Tuning a minibinder against a putative nitroreductase

The target, a putative NAD(P)H nitroreductase from Sandaracinus amylolyticus: MMDAMELLLSRRSLGKLGEPAPEGAALDRILRVALRAPDHGALRPWRVLLIRGEARARFGEVMADSLKRRKPSVSDEDLARERDKALRAPLLVIVAASYKTGGKNIPEVEQLLSAGCVAYGLEIAAQAEGFGAIWKTGDAVYDRAVHERLGLGESEHIVGVLYVGTPTMVPPDGARPSVESIVSEWRG

The starting binder, 68 residues long: MDEFEFFEYYLENLDSPGFEDDIEQYYQQEKDSLSPEAQKAFKELMDNPDMDEQELWRIFEEFKKKRR

The site spanned several parts of the target. The binder's first helix and the loop after it met the target strand Ile134 to Lys136 and nearby Gly15, Lys16, Arg88 and Thr137. The first helix also reached a target loop carrying Met169, Pro171 and Pro172, while the fourth faced a charged patch that included target Lys71, Asp78, Arg81 and Lys85. Every structure and binding effect here was computed, not measured. Each trial mutated the running best, initially the starting binder.

Trial 1. Binder Asp21 to Ser and Gln25 to Val changed two residues that only grazed the target, the first at Pro171, Pro172 and Gly174, the second at Ala175. The variant was predicted to bind about as well as the start, which remained the running best. Ser21 hydrogen-bonded to the backbone of target Pro172, and Val25 found no lasting partner. These marginal contacts apparently changed little on balance.

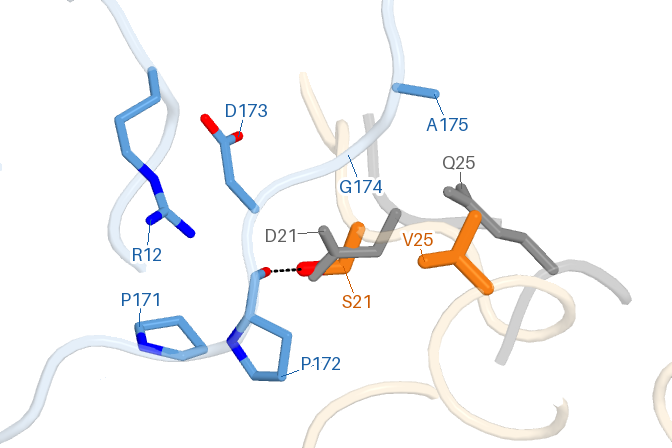
Asp21 to Ser and Gln25 to Val near target Pro171 to Ala175, with old side chains gray, new ones orange and target residues blue. Each close-up shows one of several predicted models, with close polar atoms joined by dashes; a bond that most other predictions lack is treated as absent in the text.

Trial 2. The binder took Phe7 to Leu, Ser16 to Ala and Glu20 to Lys. Only Ser16 had engaged the target, resting on Ile134 and hydrogen-bonding to the Trp135 backbone. Predicted binding was essentially unchanged, and the mutations were dropped. Ala16 kept the Ile134 contact without the hydrogen bond, hinting that the hydroxyl was dispensable. The other two positions stayed out of contact.

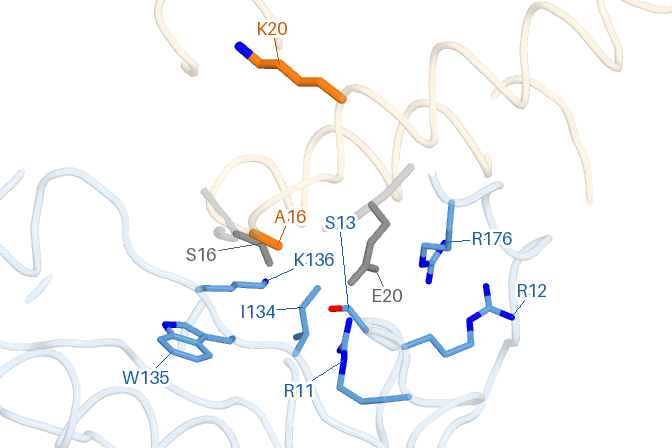
Ser16 to Ala and Glu20 to Lys, with target Arg11 to Ser13, Ile134 to Lys136 and Arg176.

Trial 3. Binder Phe19, which brushed target Ser13 and Ile134, became His, and Gln25, at the edge of target Ala175, became Ala. This pair was predicted to bind better and became the running best. His19 had no consistent partner, but binder Ala25, Tyr26 and Gln29 all settled against target Pro172, and binder Asp22 formed a salt bridge with target Arg12. A smaller residue at 25 may have let the second helix approach, though neither mutation was tested alone.

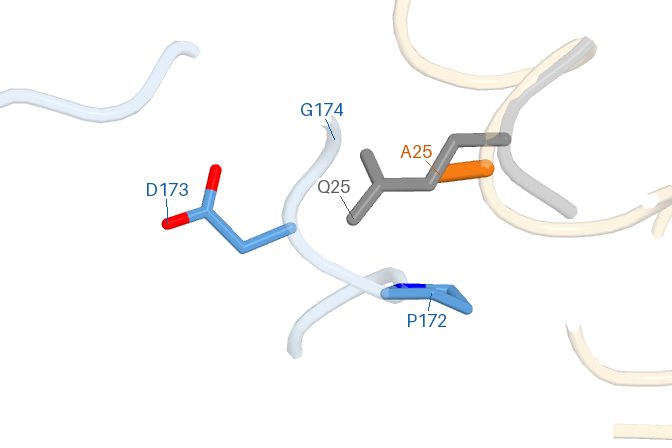
Gln25 to Ala beside target Pro172, Asp173 and Gly174, with the old binder laid onto the new pose.

Trial 4. Binder Glu12 to Gln, Gln29 to Trp and Trp57 to Gln came together. Glu12 had paired with target Lys16, leaned on Arg88 and made backbone hydrogen bonds with Arg88 and Lys136. Gln29 had touched target Pro172, and Trp57 target Arg81. The result was predicted to bind far worse and was discarded. It could not be placed reliably on the target, so the lost charge, added bulk and missing ring were all possible causes.

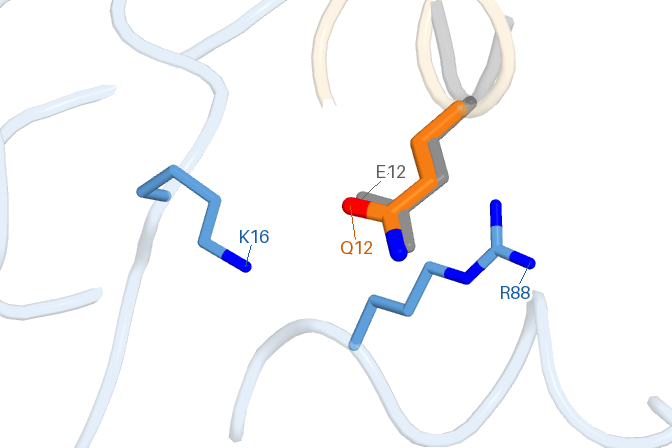
Glu12 to Gln with target Lys16 and Arg88.

Trial 5. Binder Asn13, which lay against target Ile134 and hydrogen-bonded to Lys136, became Glu, while Trp57, lying on target Arg81, became Ser. Predicted binding was far worse, and the running best stood. Again no trustworthy complex emerged. A charge beside hydrophobic Ile134 could have been costly, as could removing the broad ring that covered the arginine.

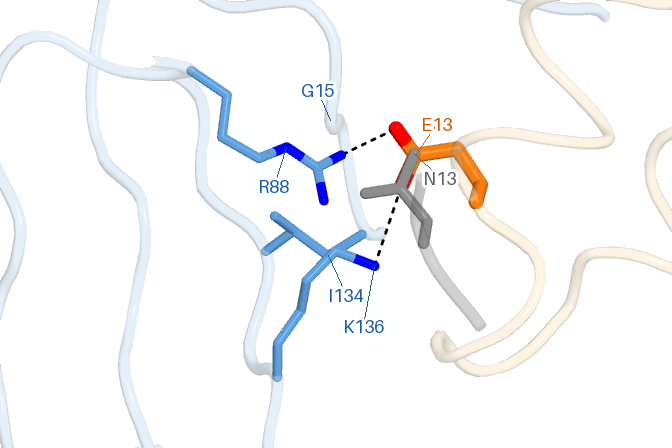
Asn13 to Glu among target Gly15, Arg88, Ile134 and Lys136.

Trial 6. The binder's Tyr26 to Met replaced a ring on target Pro172. Glu53 to Asp shortened an acid that paired with target Lys85 but sat near the similarly charged Glu82. The variant was predicted to bind worse and was set aside. Met26 reached target Pro171 and Pro172, and Asp53 kept the salt bridge, so these contacts did not explain the decline. Prolines often stack well on aromatic rings, which methionine lacks.

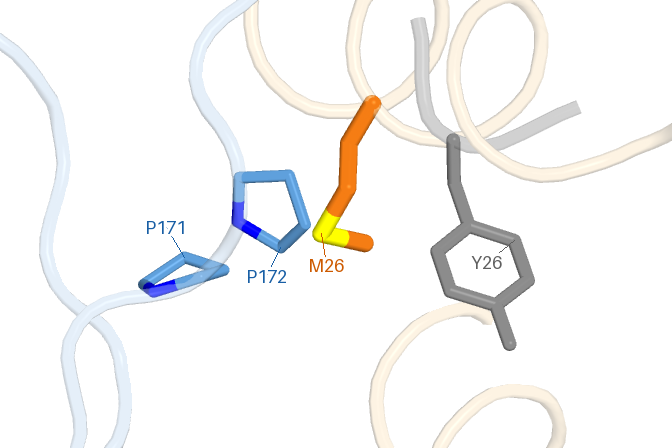
Tyr26 to Met at target Pro171 and Pro172, with the old binder laid onto the new pose.

Trial 7. This trial combined binder Glu20 to Lys, Asp21 to Ala and Gln54 to Glu. Glu20 had been free, Asp21 had skimmed target Gly174 to Arg176, and Gln54 had hydrogen-bonded to target Lys71 while touching Asp78. The combination was predicted to bind worse and was not kept. Glu54 gained a salt bridge with Lys71, but also put a negative charge against Asp78, a plausible cost. Lys20 and Ala21 made no lasting contacts, and the binder's loop lost hydrogen bonds to target Trp135 and Thr137.

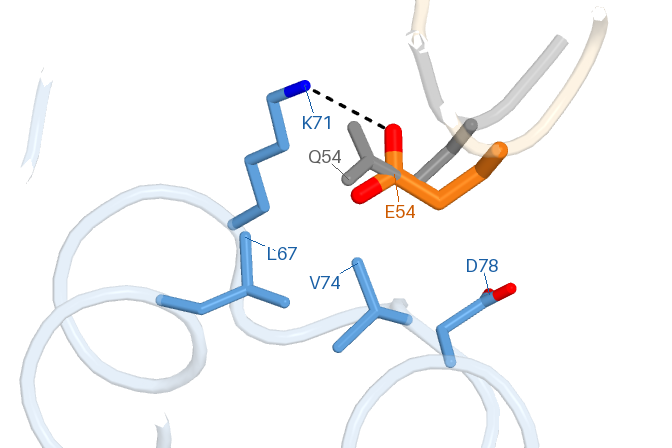
Gln54 to Glu with target Leu67, Lys71, Val74 and Asp78.

Trial 8. The binder received Tyr9 to Val, Ala25 to Val and Glu61 to Gln. Tyr9 had spanned target Gly15, Lys16, Met169 and Pro171, hydrogen-bonding to the Gly15 backbone. Ala25 had touched target Pro172, and Glu61 had no regular partner. Binding was predicted to be worse, so nothing carried forward. The binder moved on the target, Val25 lost contact, and Gln61 only grazed target Glu77 and Arg81. Val9 scarcely reached Lys16 and Met169, probably being too short to replace the ring.

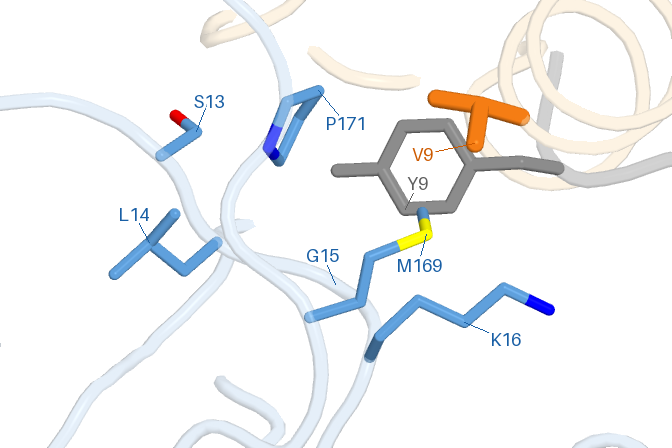
Tyr9 to Val near target Gly15, Lys16, Met169 and Pro171.

Trial 9. Binder Tyr9 to Arg altered the same ring, alongside Asp15 to Asn. Asp15 had lain along target Lys136, Thr137 and Gly138, with backbone hydrogen bonds to Thr137. The pair was predicted to bind worse and was dropped. In a displaced binder, Arg9 retained only target Pro171, while Asn15 made backbone hydrogen bonds to Thr137 and Gly138. Length alone did not seem to substitute for tyrosine's flat face, though the lost acid may also have mattered.

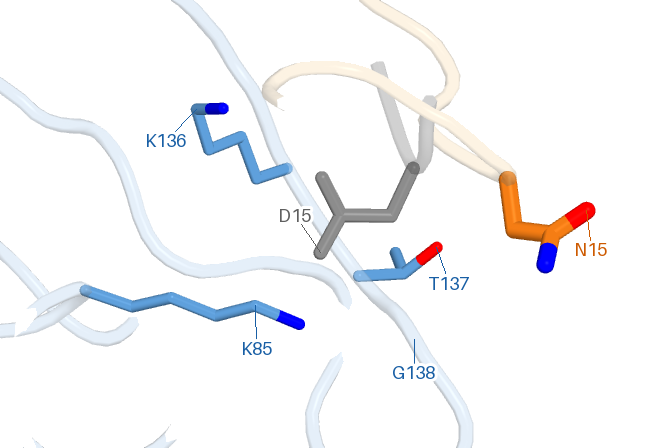
Asp15 to Asn with target Lys85, Lys136, Thr137 and Gly138.

Trial 10. Binder Tyr9 to Pro and Asn13 to Gln changed both the ring by target Gly15 and Met169 and the amide by target Ile134 and Lys136. The design was predicted to bind far worse and was discarded. No dependable binding arrangement was found. Proline may have disrupted the first helix, and glutamine may have been too long for the space at 13.

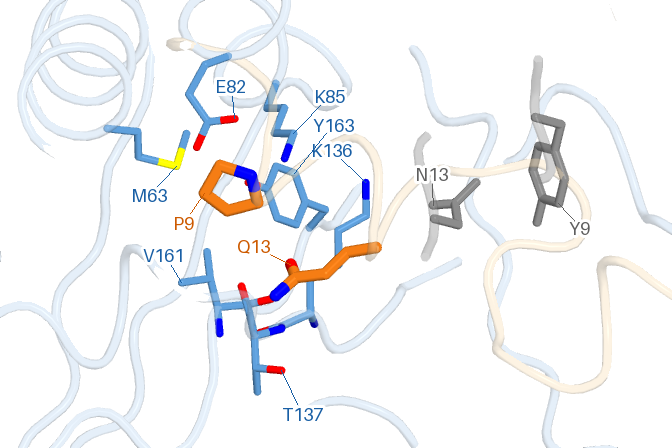
Tyr9 to Pro and Asn13 to Gln, laid onto the earlier design's pose, with target residues including Glu82, Lys85, Lys136 and Thr137.

Trial 11. The mutations were binder Glu12 to Gln, Ala25 to Gly and Glu53 to Asp, at residues that had met target Lys16, Pro172 and Lys85, respectively. Predicted binding was worse, leaving the running best in place. Gln12 still touched target Arg88 and kept its backbone bond to Lys136, but the Lys16 salt bridge was gone. Asp53 lost its partner, and Gly25 merely brushed target Asp173 and Gly174. Any of these losses could have contributed.

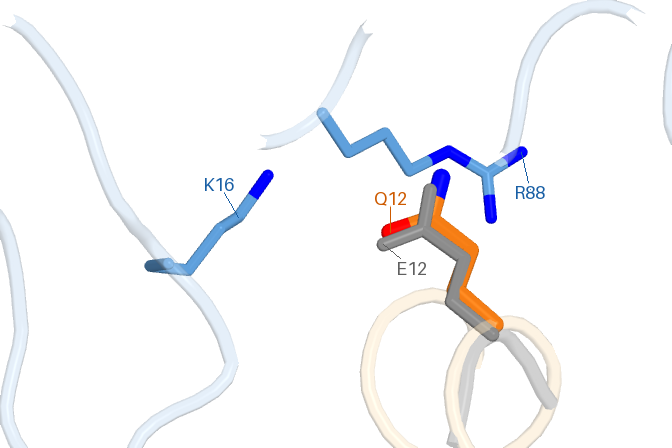
Glu12 to Gln beside target Lys16 and Arg88.

Trial 12. Binder Asp52, paired with target Lys71, and Trp57, resting on target Arg81, both became Glu. This variant was predicted to bind far worse and was not kept. Glu52 no longer held the lysine. Glu57 formed a salt bridge with Arg81 but approached negatively charged target Asp78. As with the earlier replacements at 57, the missing ring was a suspect, though it was never removed alone.

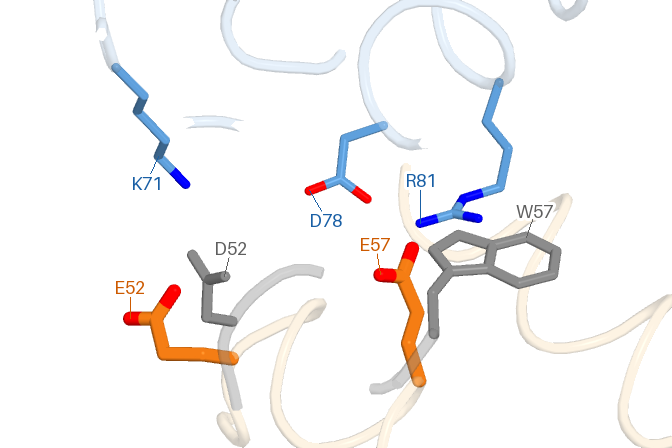
Trp57 to Glu and Asp52 to Glu facing target Lys71, Asp78 and Arg81.

Trial 13. Binder Phe4 to Glu changed a residue with no regular target contact, and Ser16 to Ala removed the hydroxyl bonded to the target Trp135 backbone. The pair was predicted to bind better and became the running best. Ala16 stayed on target Ile134, Glu4 remained free, and binder Asp22 lost its salt bridge to target Arg12. The contacts did not explain the gain. Replacing a possibly exposed hydrophobic residue may have helped, but Ala16, part of a neutral result in trial 2, could not be ruled out.

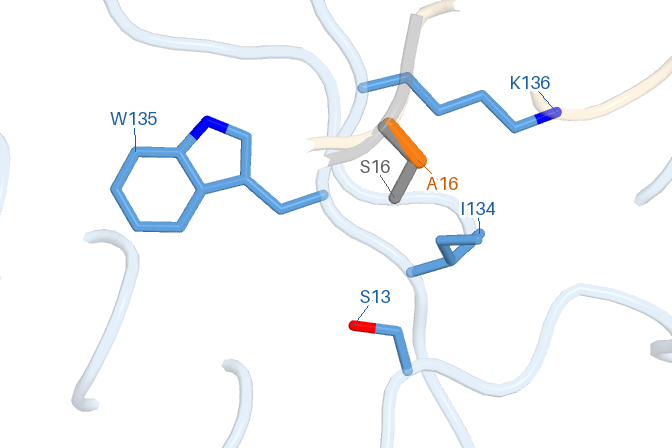
Ser16 to Ala with target Ser13, Ile134, Trp135 and Lys136.

Trial 14. Binder Glu12 to Asp shortened the acid between target Lys16 and Arg88, and Tyr26 to Leu replaced the ring on target Pro172. The variant was predicted to bind worse and was dropped. Asp12 paired with Arg88 instead of Lys16, and Leu26 still touched Pro172. Binder Asp21 gained a salt bridge to target Arg176, while binder Tyr9 lost target Pro171. Shorter reach at 12 or lost aromatic stacking at 26 may have been responsible.

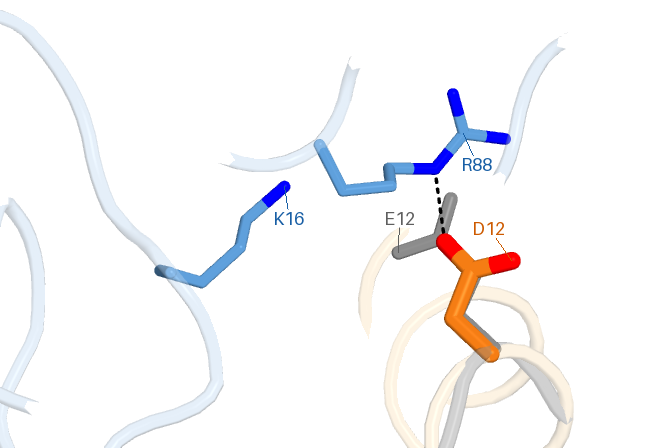
Glu12 to Asp with target Lys16 and Arg88.

Trial 15. The binder's Asp21, in faint contact with target Gly174 and Arg176, became Glu, and Tyr26, on target Pro172, became Ile. Binding was predicted to be far worse, and both mutations were discarded. Glu21 remained peripheral, Ile26 touched target Pro171 and Pro172, and binder Tyr9 again lost Pro171. The contacts did not account for so large a drop, although a branched side chain may have stacked poorly on the prolines.

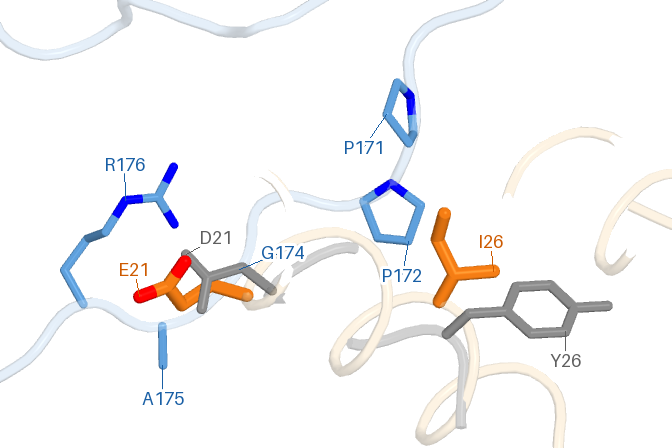
Tyr26 to Ile and Asp21 to Glu near target Pro171, Pro172, Gly174, Ala175 and Arg176.

Trial 16. Binder Asp15 to Lys reversed a charge lying along target Lys136 to Gly138, and Asp21 to Gly removed a side chain near target Gly174 and Arg176. The result was predicted to bind worse and was set aside. Lys15 kept backbone bonds to target Thr137 but left Lys136, perhaps through repulsion. Gly21 made no contact, and binder Ala25 and Gln29 lost target Pro172, possibly because glycine loosened their helix.

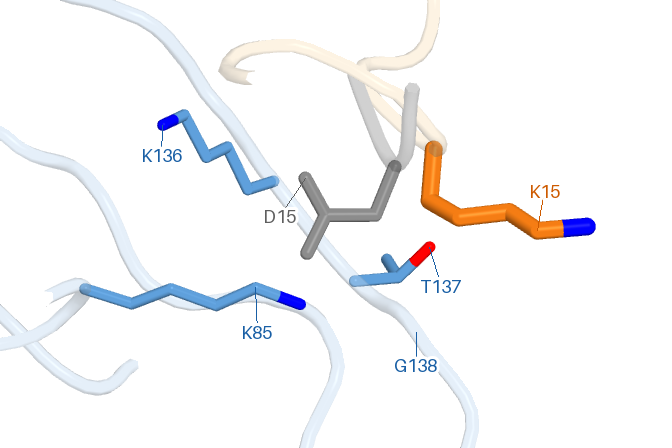
Asp15 to Lys with target Lys85, Lys136, Thr137 and Gly138.

Trial 17. Binder Asn13 to Leu replaced the amide at target Ile134 and Lys136, and Asp52 to Thr replaced the acid paired with target Lys71. Predicted binding was far worse, so the running best stood. Leu13 hardly touched Ile134, Thr52 hardly touched Lys71, and binder Tyr9 lost its hold on target Gly15. Both the hydrogen bond at 13 and the salt bridge at 52 disappeared, and either may have been an anchor.

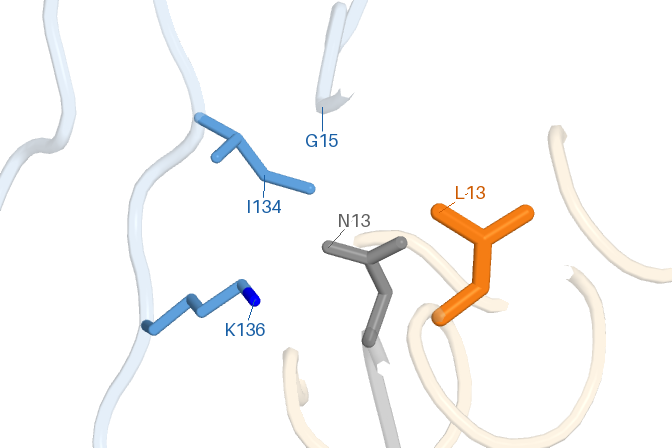
Asn13 to Leu among target Gly15, Ile134 and Lys136.

Trial 18. The binder took Pro17 to Ile, Tyr26 to Phe and Glu61 to Asp. Pro17 had grazed target Trp135, Tyr26 had rested on target Pro172, and Glu61 had sat near target Glu77, another acid. The trio was predicted to bind better and became the running best. Ile17 lay against Trp135 and made a backbone-to-backbone hydrogen bond with it, plausibly using the NH that proline lacks. Phe26 spread across target Met169, Pro171 and Pro172, and Asp61 paired with target Arg81 while remaining near Glu77. Binder Tyr9 lost target Pro171 and its hydrogen bond to Gly15. No single mutation could be credited.

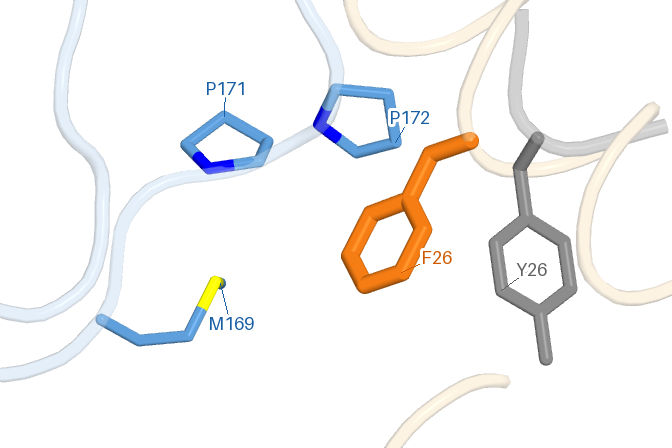
Tyr26 to Phe against target Met169, Pro171 and Pro172.

The design from trial 18 was the overall best, with a confidently modelled interface, and was predicted to bind far better than the start. It carried Phe4 to Glu, Ser16 to Ala, Pro17 to Ile, Phe19 to His, Gln25 to Ala, Tyr26 to Phe and Glu61 to Asp.

Its sequence: MDEEEFFEYYLENLDAIGHEDDIEAFYQQEKDSLSPEAQKAFKELMDNPDMDEQELWRIFDEFKKKRR

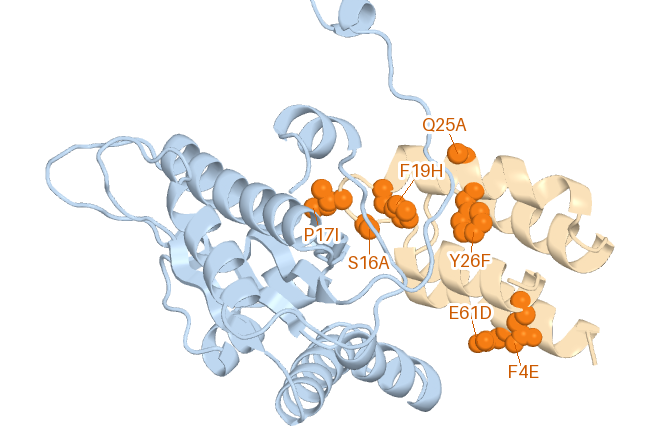
The whole final complex, with the target pale blue, the binder pale orange and side chains that differ from the start as orange spheres.

What did this target want? Mutations always came in groups, so the lessons were inferences. Around the target's central strand, the predictions favored binder Asn13 hydrogen-bonding to Lys136, a small Ala16 against Ile134, and a residue at 17 with a free backbone NH, here Ile, beside Trp135. They favored aromatic rings at three binder positions: Tyr9 by target Gly15, Lys16 and Met169, Phe26 across target Met169, Pro171 and Pro172, and Trp57 on target Arg81. Alanine suited binder position 25.

The predictions also favored binder acids facing the target's basic residues: Glu12 near Lys16 and Arg88, Asp21 and Asp22 at Arg176, Asp52 at Lys71, Glu53 at Lys85 and Asp61 at Arg81. The changes to avoid were those found in designs predicted to bind worse: replacing Asn13, removing the three rings, altering the length or charge of the acids at 12, 15, 52 and 53, and placing an acid at 54 or 57 beside target Asp78, even when it gained a salt bridge.